# Minibinder substitutions against a phosphoglycerate mutase family protein

The target is a phosphoglycerate mutase family protein from leotiomyceta.

Target sequence: MKWSLLLVGVTSWMLVIANPTVYLIRHGEKPDNDDDHTLSARGKLRAQCLRRVFGSNSDYDIQLIIAERRKKNGSQRRPYDTVAPLAKDLGLVIDQTCSKWHEECVADVVKKYRGPGNILVCWEHVQLGRIAQELGTETPEHYPKKVFDQIWVDPPPYREITERVSEACPGLDDDAADDDEAE

Starting binder: MTYDEVVEEMGEDEFDAEIRLLVELFSKYPMTKKQRKRVGMLLYEYDANDPADAEKIKAKAKAIAAE

Structure prediction before any mutation:
């Protein structure tokens, strides 16, 4: 009788509090005009696609979204704009604590996170490898300059990017980057 | 440091005037990577397109390089 109650209690309260997987993505595509710091038409379509890729019906279980802090002069806005539609769908406030160049700040936010589920980090491509390195990866990682669709999968204890998968956005990534190595 | 080297180290999505200011400062003052990041963070506090703010950025960058 006593051990039967313990079994029921364990089953009812068995919460697996695992350290989160971190998913690292680049912001969506940018216009050709260097003074236009918004998303291009493709970048806006990508932002809408991410609602399905990372949405509540996906297996990603995103419970925290981190994006580079936007500057008042209108720059650095693309990472926020890329994940804003998704964040709205999930009822999440985007964490903008960390400026673009502060990869240690991002690692601190991740390591202090005590919530359930996983973390999505959206950044410009140069810093993604540095963020992964601050989390603990043993090798330098470089996000390809001409690629916008890679999801870097960084599971605890963050020693390695274990997967690089396409967002697979219809009409954007159907033939993405397979043979296009000219860059 | 060249313009392209600054972009590679500091990341994309800066206004051209900000990159040019960083090129000037990083060429003028020897700095570690950590010091260069701290100079870059001044672009959140000051607008490099405003001449008065550009002078503040230059003065603070000189101070950072001297630490």
């Amino acid at each position: 009788m006593k051990w039967s109650l313990l079994l029921v209690g364990v089953t009812s309260w068995m919460l697996v509090i695992a350290n989160p997987t971190v998913y690292l993505i680049r912001h969506g595509e940018k216009p050709d005009n260097d003074d236009d710091h918004t998303l291009s038409a493709r970048g806006k379509l990508r932002a809408q696609c991410l609602r399905r890729v990372f949405g509540s019906n996906s297996d990603y279980d995103i419970q925290l979204i981190i994006a580079e802090r936007r500057k008042k002069n209108g720059s650095q806005r693309r990472p926020y704009d890329t994940v804003a539609p998704l964040a709205k769908d999930l009822g999440l406030v985007i964490d903008q604590t960390c400026s673009k160049w502060h990869e240690e700040c991002v690692a601190d936010v991740v390591k202090k996170y005590r919530g359930p589920g996983n973390i999505l980090v959206c950044w410009e491509h140069v810093q993604l490898g540095r963020i992964a390195q601050e989390l603990g990866t043993e090798t330098p990682e470089h996000y390809p300059k001409k690629v916008f669709d890679q999801i870097w999968v960084d599971p605890p204890p963050y020693r390695e990017i274990t997967e690089r998968v396409s967002e697979a956005c219809p009409g954007l990534d159907d033939d993405a980057a397979d043979d296009d190595e000219a860059e | 440091m060249t313009y392209d080297e600054v972009v590679e180290e500091m990341g994309e999505d800066e206004f051209d005037a900000e990159i040019r200011l960083l090129v000037e400062l990083f060429s003028k003052y020897p700095m570690t990577k950590k010091q260069r990041k701290r100079v870059g963070m001044l672009l959140y506090e000051y607008d490099a397109n405003d001449p008065a703010d550009a002078e503040k950025i230059k003065a603070k960058a000189k101070a950072i390089a001297a630490e």

Every structure and binding outcome here is computed, and nothing has been measured.

## The helices and the first loop

Round 1 changes E to W at position 18, in the binder's helix 2. Predicted recognition of the target is poorer than in the starting design, our initial baseline. Neither has a reliable placement on the target, so contacts cannot explain the difference.

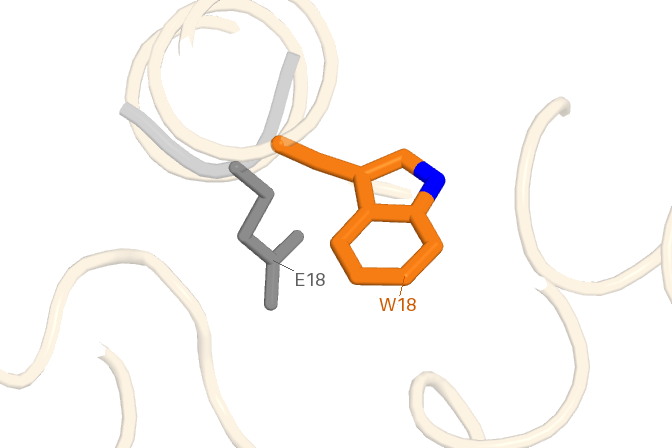
E to W at position 18, with the old side chain (gray) overlaid on the new (orange); target residues, blue in close-ups, are too distant to draw. Throughout, dashed lines are the polar contacts of just the one model drawn; the text goes by what most predictions agree on, which may be fewer bonds.

Round 2 combines V to W at position 7 in helix 1 with L to Q at 43 and Y to E at 44 in helix 3. Introducing them decreases predicted affinity. The binding mode stays uncertain, and no single substitution can be blamed.

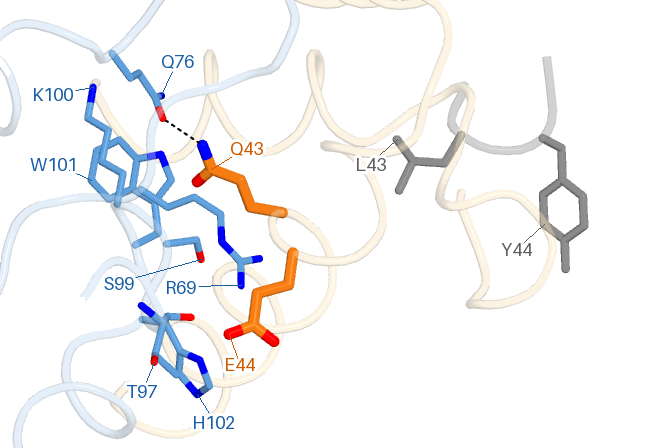
Y to E at 44 and L to Q at 43, overlaid on the new pose near target R69, K100 and W101.

Round 3 pairs E to K at loop position 14 with Y to F at 44, which is predicted to loosen binding. One reverses a charge and the other removes a hydroxyl, but there is no dependable interface in which to interpret either.

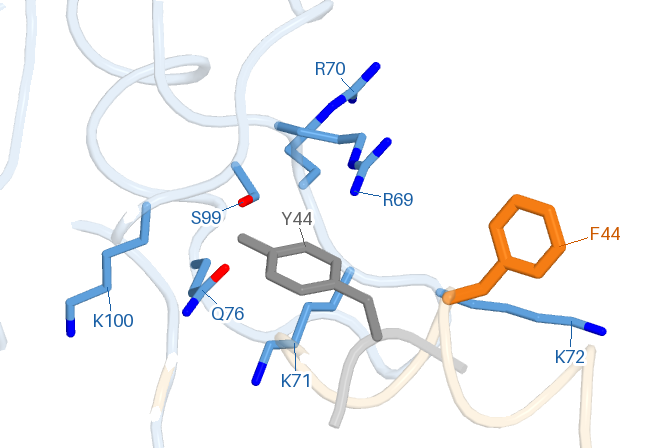
Y to F at position 44, with target R69, K71 and K100.

Round 4 alters the loop: E to M at position 12, D to Y at 13 and F to S at 15. Modelled recognition is poorer than the baseline's. The loop gives up two acids, and its placement remains unresolved.

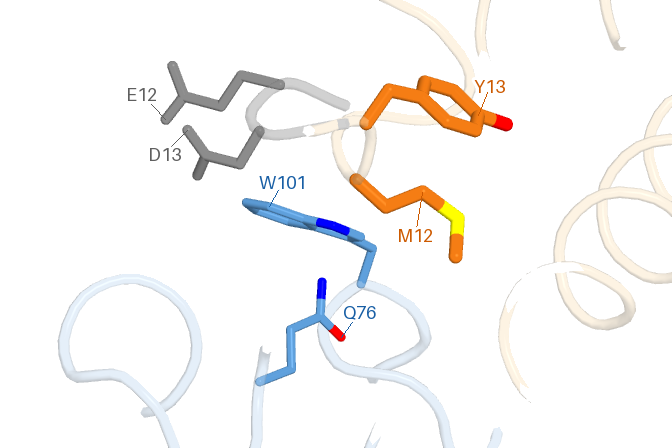
D to Y at 13 and E to M at 12, overlaid on the new pose near target Q76 and W101.

Round 5 stays in the loop, with G to I at position 11, D to A at 13 and E to W at 14. Computed affinity decreases. Making the loop more hydrophobic in this way yields no credible complex, and the starting design remains the baseline.

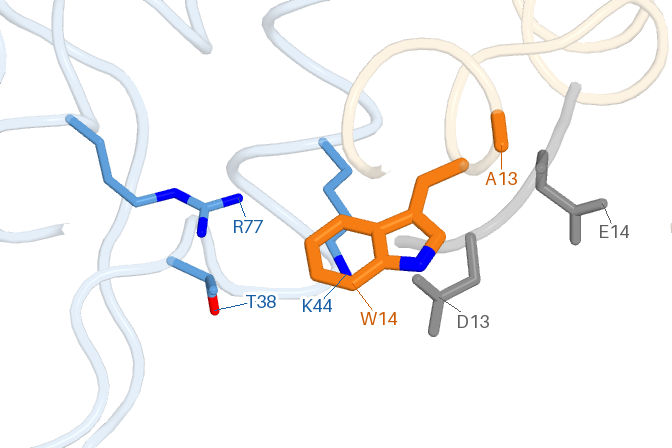
E to W at 14 and D to A at 13, overlaid on the new pose near target T38, K44 and R77.

## Loop positions 13 to 15 and the helices

Round 6 makes E to L at position 14 and K to R at 33, in helix 3. Together they greatly tighten predicted binding and become the baseline. A well-defined complex now appears: binder L14 rests against target Q76 and W101, and its backbone hydrogen-bonds to target H37. Binder R33 lies against target R130 despite their shared charge. Leucine plausibly suits the tryptophan ring better than glutamate does, but neither substitution is tested alone.

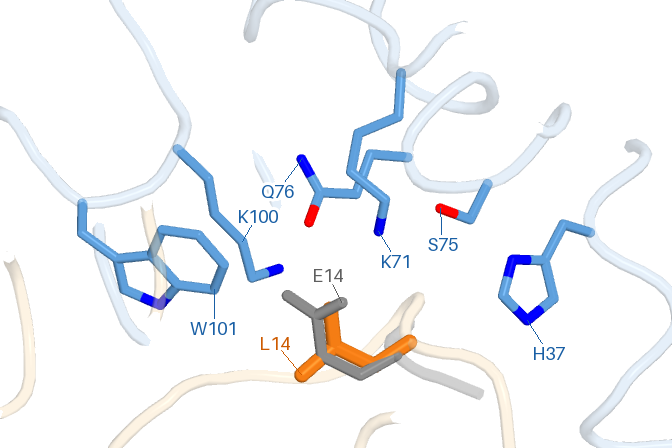
E to L at position 14, with target H37, Q76 and W101.

Round 7 tries E to W at position 9, in helix 1, and L to Y at 14. In this variant, predicted recognition is poorer. Position 9 trades a backbone hydrogen bond to target R130 for contact with target W101. Binder Y14 only grazes target H37, losing the leucine's packing, and neighbouring loop contacts rearrange. Tyrosine may be too bulky here, though W9 could also be responsible.

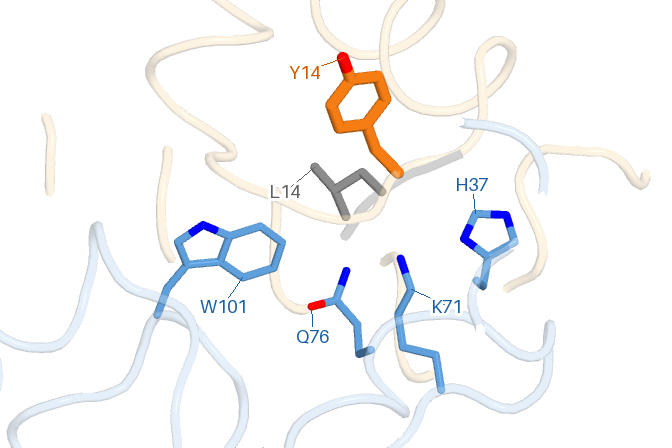
L to Y at position 14, with target H37, Q76 and W101.

Round 8 introduces F to M at loop position 15, plus M to G at 41 and L to V at 43 in helix 3. Predicted affinity drops sharply, and the binder loses its defined placement. In the baseline, F15 touches target D35, H37, N73 and S75, M41 covers target W101 and H102, and L43 makes only glancing contact. Glycine and valine both favor helices less than the residues they replace, which may compound any lost packing.

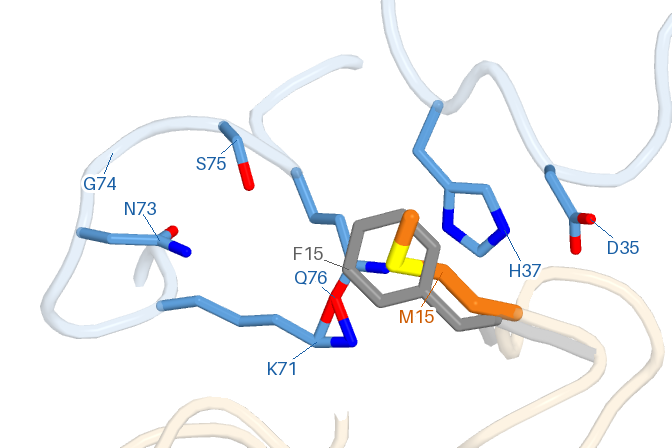
F to M at position 15, with target D35, H37, N73 and S75.

Round 9 changes only D to E at position 13. Engineered into the baseline, it loosens modelled binding. Either acid hydrogen-bonds to target H27 and forms a salt bridge with target R78, while sitting near the like-charged target E68. Glutamate, however, loses the hydrogen bond between its backbone and that of target Q76, suggesting that the extra methylene displaces the loop.

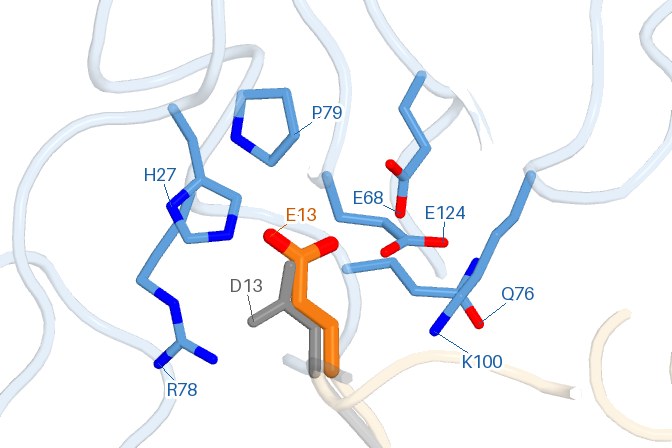
D to E at position 13, with target H27, Q76 and R78.

Round 10 combines D to Q at position 13 with G to F at 40, in helix 3. Predicted recognition is far poorer, with no trustworthy pose. Neutral glutamine cannot keep the salt bridge to target R78, and a phenyl ring may not fit where binder G40 skims target W101. Either could account for the loss.

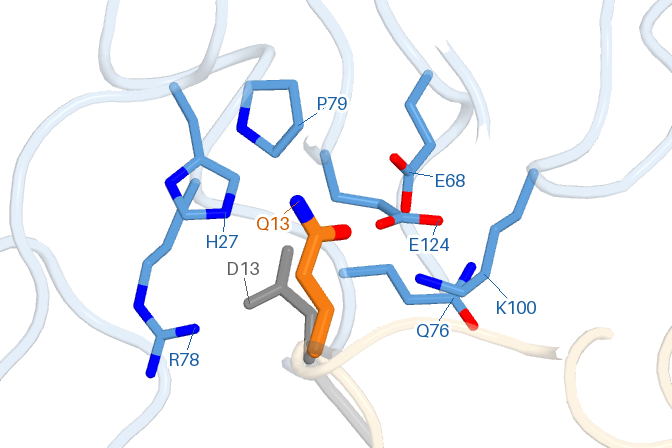
D to Q at position 13, overlaid on the earlier pose near target H27, Q76 and R78.

## Helix 3 and the surface around target W101

Round 11 changes Y to W at position 44, which greatly decreases computed affinity. Binder Y44 nestles among target R69, K71, S99, K100 and W101, hydrogen-bonding to Q76 and to the backbones of R69 and K100. The tryptophan variant has no convincing placement. Its larger ring lacks the hydroxyl and probably cannot reproduce that fit.

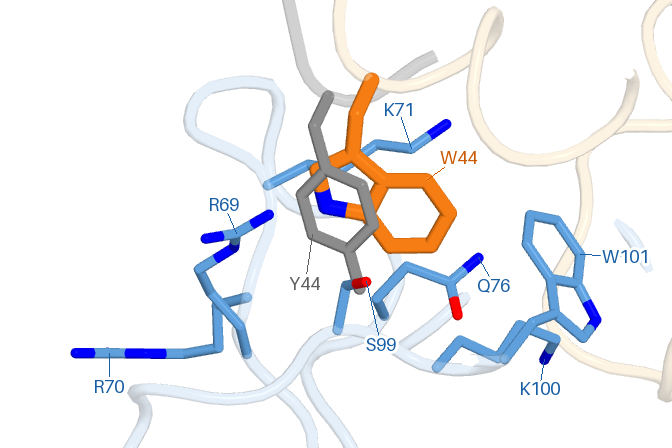
Y to W at position 44, with target R69, K71, K100 and W101.

Round 12 makes M to E at position 41. This substitution tightens predicted binding substantially and is carried into the baseline. Methionine's packing against target W101 and H102 gives way to a hydrogen bond with target S99. A polar partner may suit that serine, although this exchange alone hardly explains so large a gain.

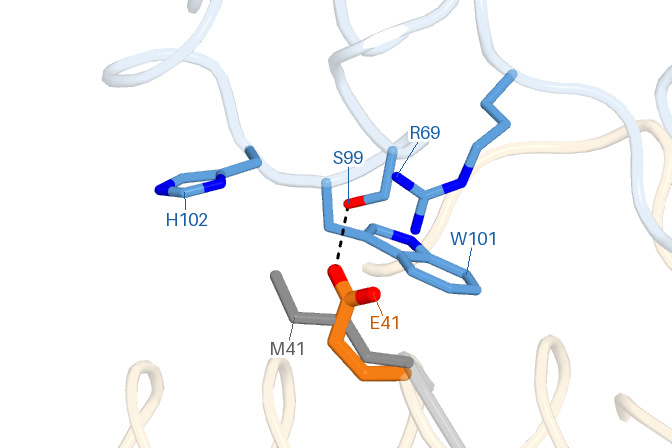
M to E at position 41, with target S99, W101 and H102.

Round 13 brings F to M at position 15, K to N at 37 in helix 3, and E back to M at 41. Modelled recognition improves, making this the new baseline. Binder M15 keeps contact with target H37 and N73. Binder N37 still engages target W101, but replaces lysine's salt bridges to target E103 and E104 with a hydrogen bond to E103. Binder M41 regains its earlier packing.

The loop adjusts too, with binder E12 taking over from D13 in hydrogen-bonding to target H27. Since position 41 simply reverts, the advantage over round 6 comes from M15, N37 or both.

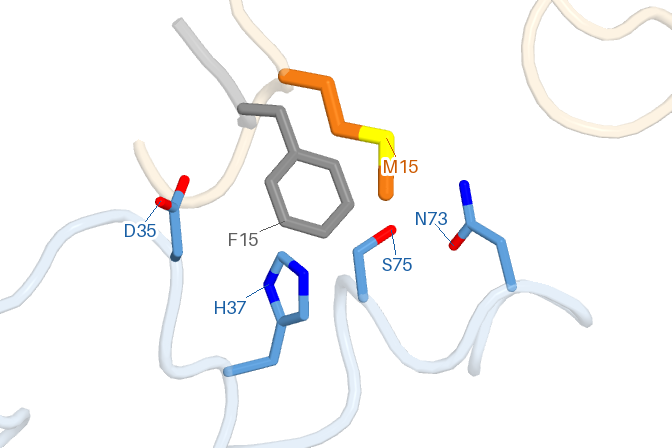
F to M at position 15, with target D35, H37, N73 and S75.

Round 14 introduces G to K at loop position 11 and L to E at 43. Expected affinity falls steeply, and no clear binding mode survives. In the baseline, L43 leans on target W101 and its backbone hydrogen-bonds to target K71, while G11 just brushes target K100, E124 and V126. Glutamate may spoil the hydrophobic contact, or lysine may crowd the loop and repel target K100.

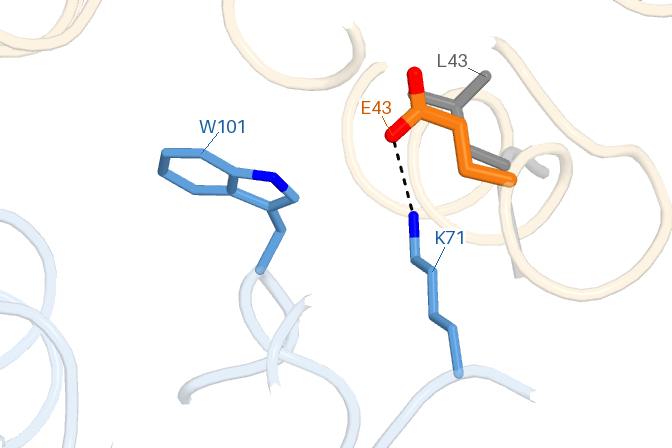
L to E at position 43, with target K71 and W101.

## Loop positions 12 and 13

Round 15 pairs E to Q at position 12 with D to E at 13, greatly loosening predicted binding. Binder E12 forms salt bridges with target R26 and K30 and hydrogen bonds with target H27 and H125. Q12 manages only a hydrogen bond to target K30 and a backbone one to target E124. Binder E13 also loses the salt bridge to target R78, so the cost probably reflects lost charge pairing at both positions.

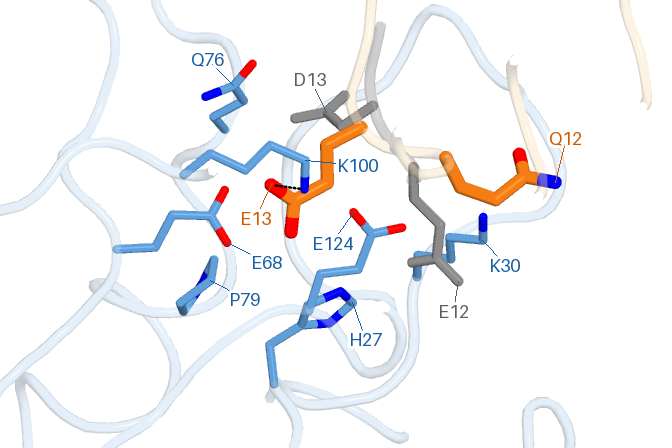
E to Q at 12 and D to E at 13, with target H27, K30, Q76 and E124.

Round 16 changes E to S at position 12 alone. Predicted recognition is poorer than in the baseline. Serine hydrogen-bonds to target K30 and, through its backbone, to target E124, but the salt bridges disappear. Binder L43 also loses its contacts with target K71 and W101. The result suggests that this basic site needs glutamate's charge and reach.

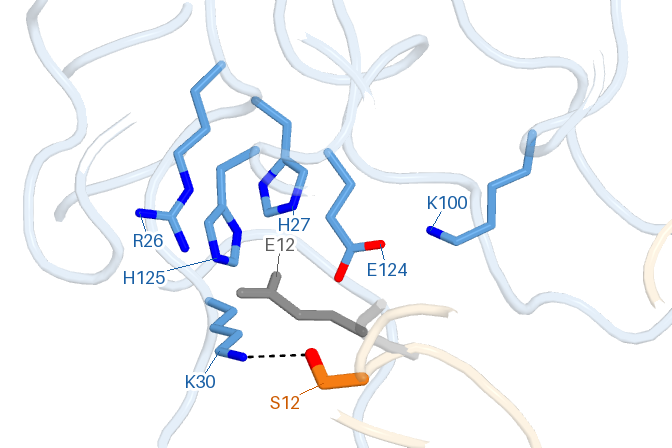
E to S at position 12, with target R26, H27, K30 and H125.

## The whole interface

The best design overall comes from round 13 and is predicted to bind far better than the start. It carries E to L at position 14, F to M at 15, K to R at 33 and K to N at 37.

Final binder: MTYDEVVEEMGEDLMDAEIRLLVELFSKYPMTRKQRNRVGMLLYEYDANDPADAEKIKAKAKAIAAE

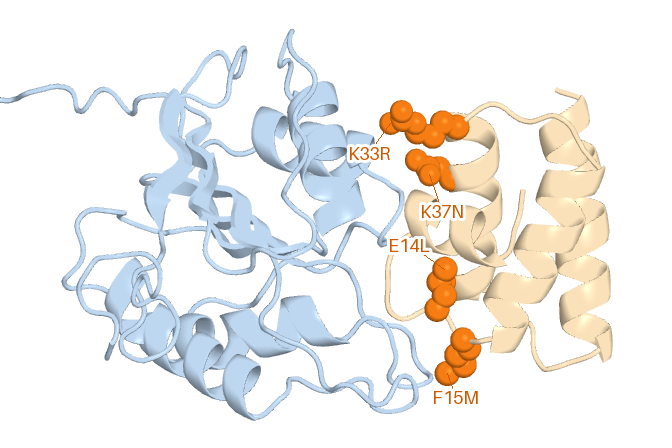
The final complex, with the target pale blue, the binder pale orange and side chains that differ from the start as orange spheres.

The predictions favor an acidic pair in the binder's loop: glutamate at 12 to reach target R26 and K30, and the shorter aspartate at 13 for target Q76 and R78. They also favor aliphatic side chains around target W101, supplied by binder M10, L14 and L43, and tyrosine at 44 to combine packing with hydrogen bonds to the target backbone.

Position 41 accommodates methionine or glutamate, with glutamate ahead in the only direct comparison. Binder M15, R33 and N37 belong to the best combination, but their individual contributions are unknown.

The clearest things to avoid are a short neutral residue at 12, a longer acid at 13 and tryptophan at 44. Bulk at glycines 11 and 40, aromatics at 14 and replacements for L43 also accompany weaker predicted binding, though always alongside other substitutions.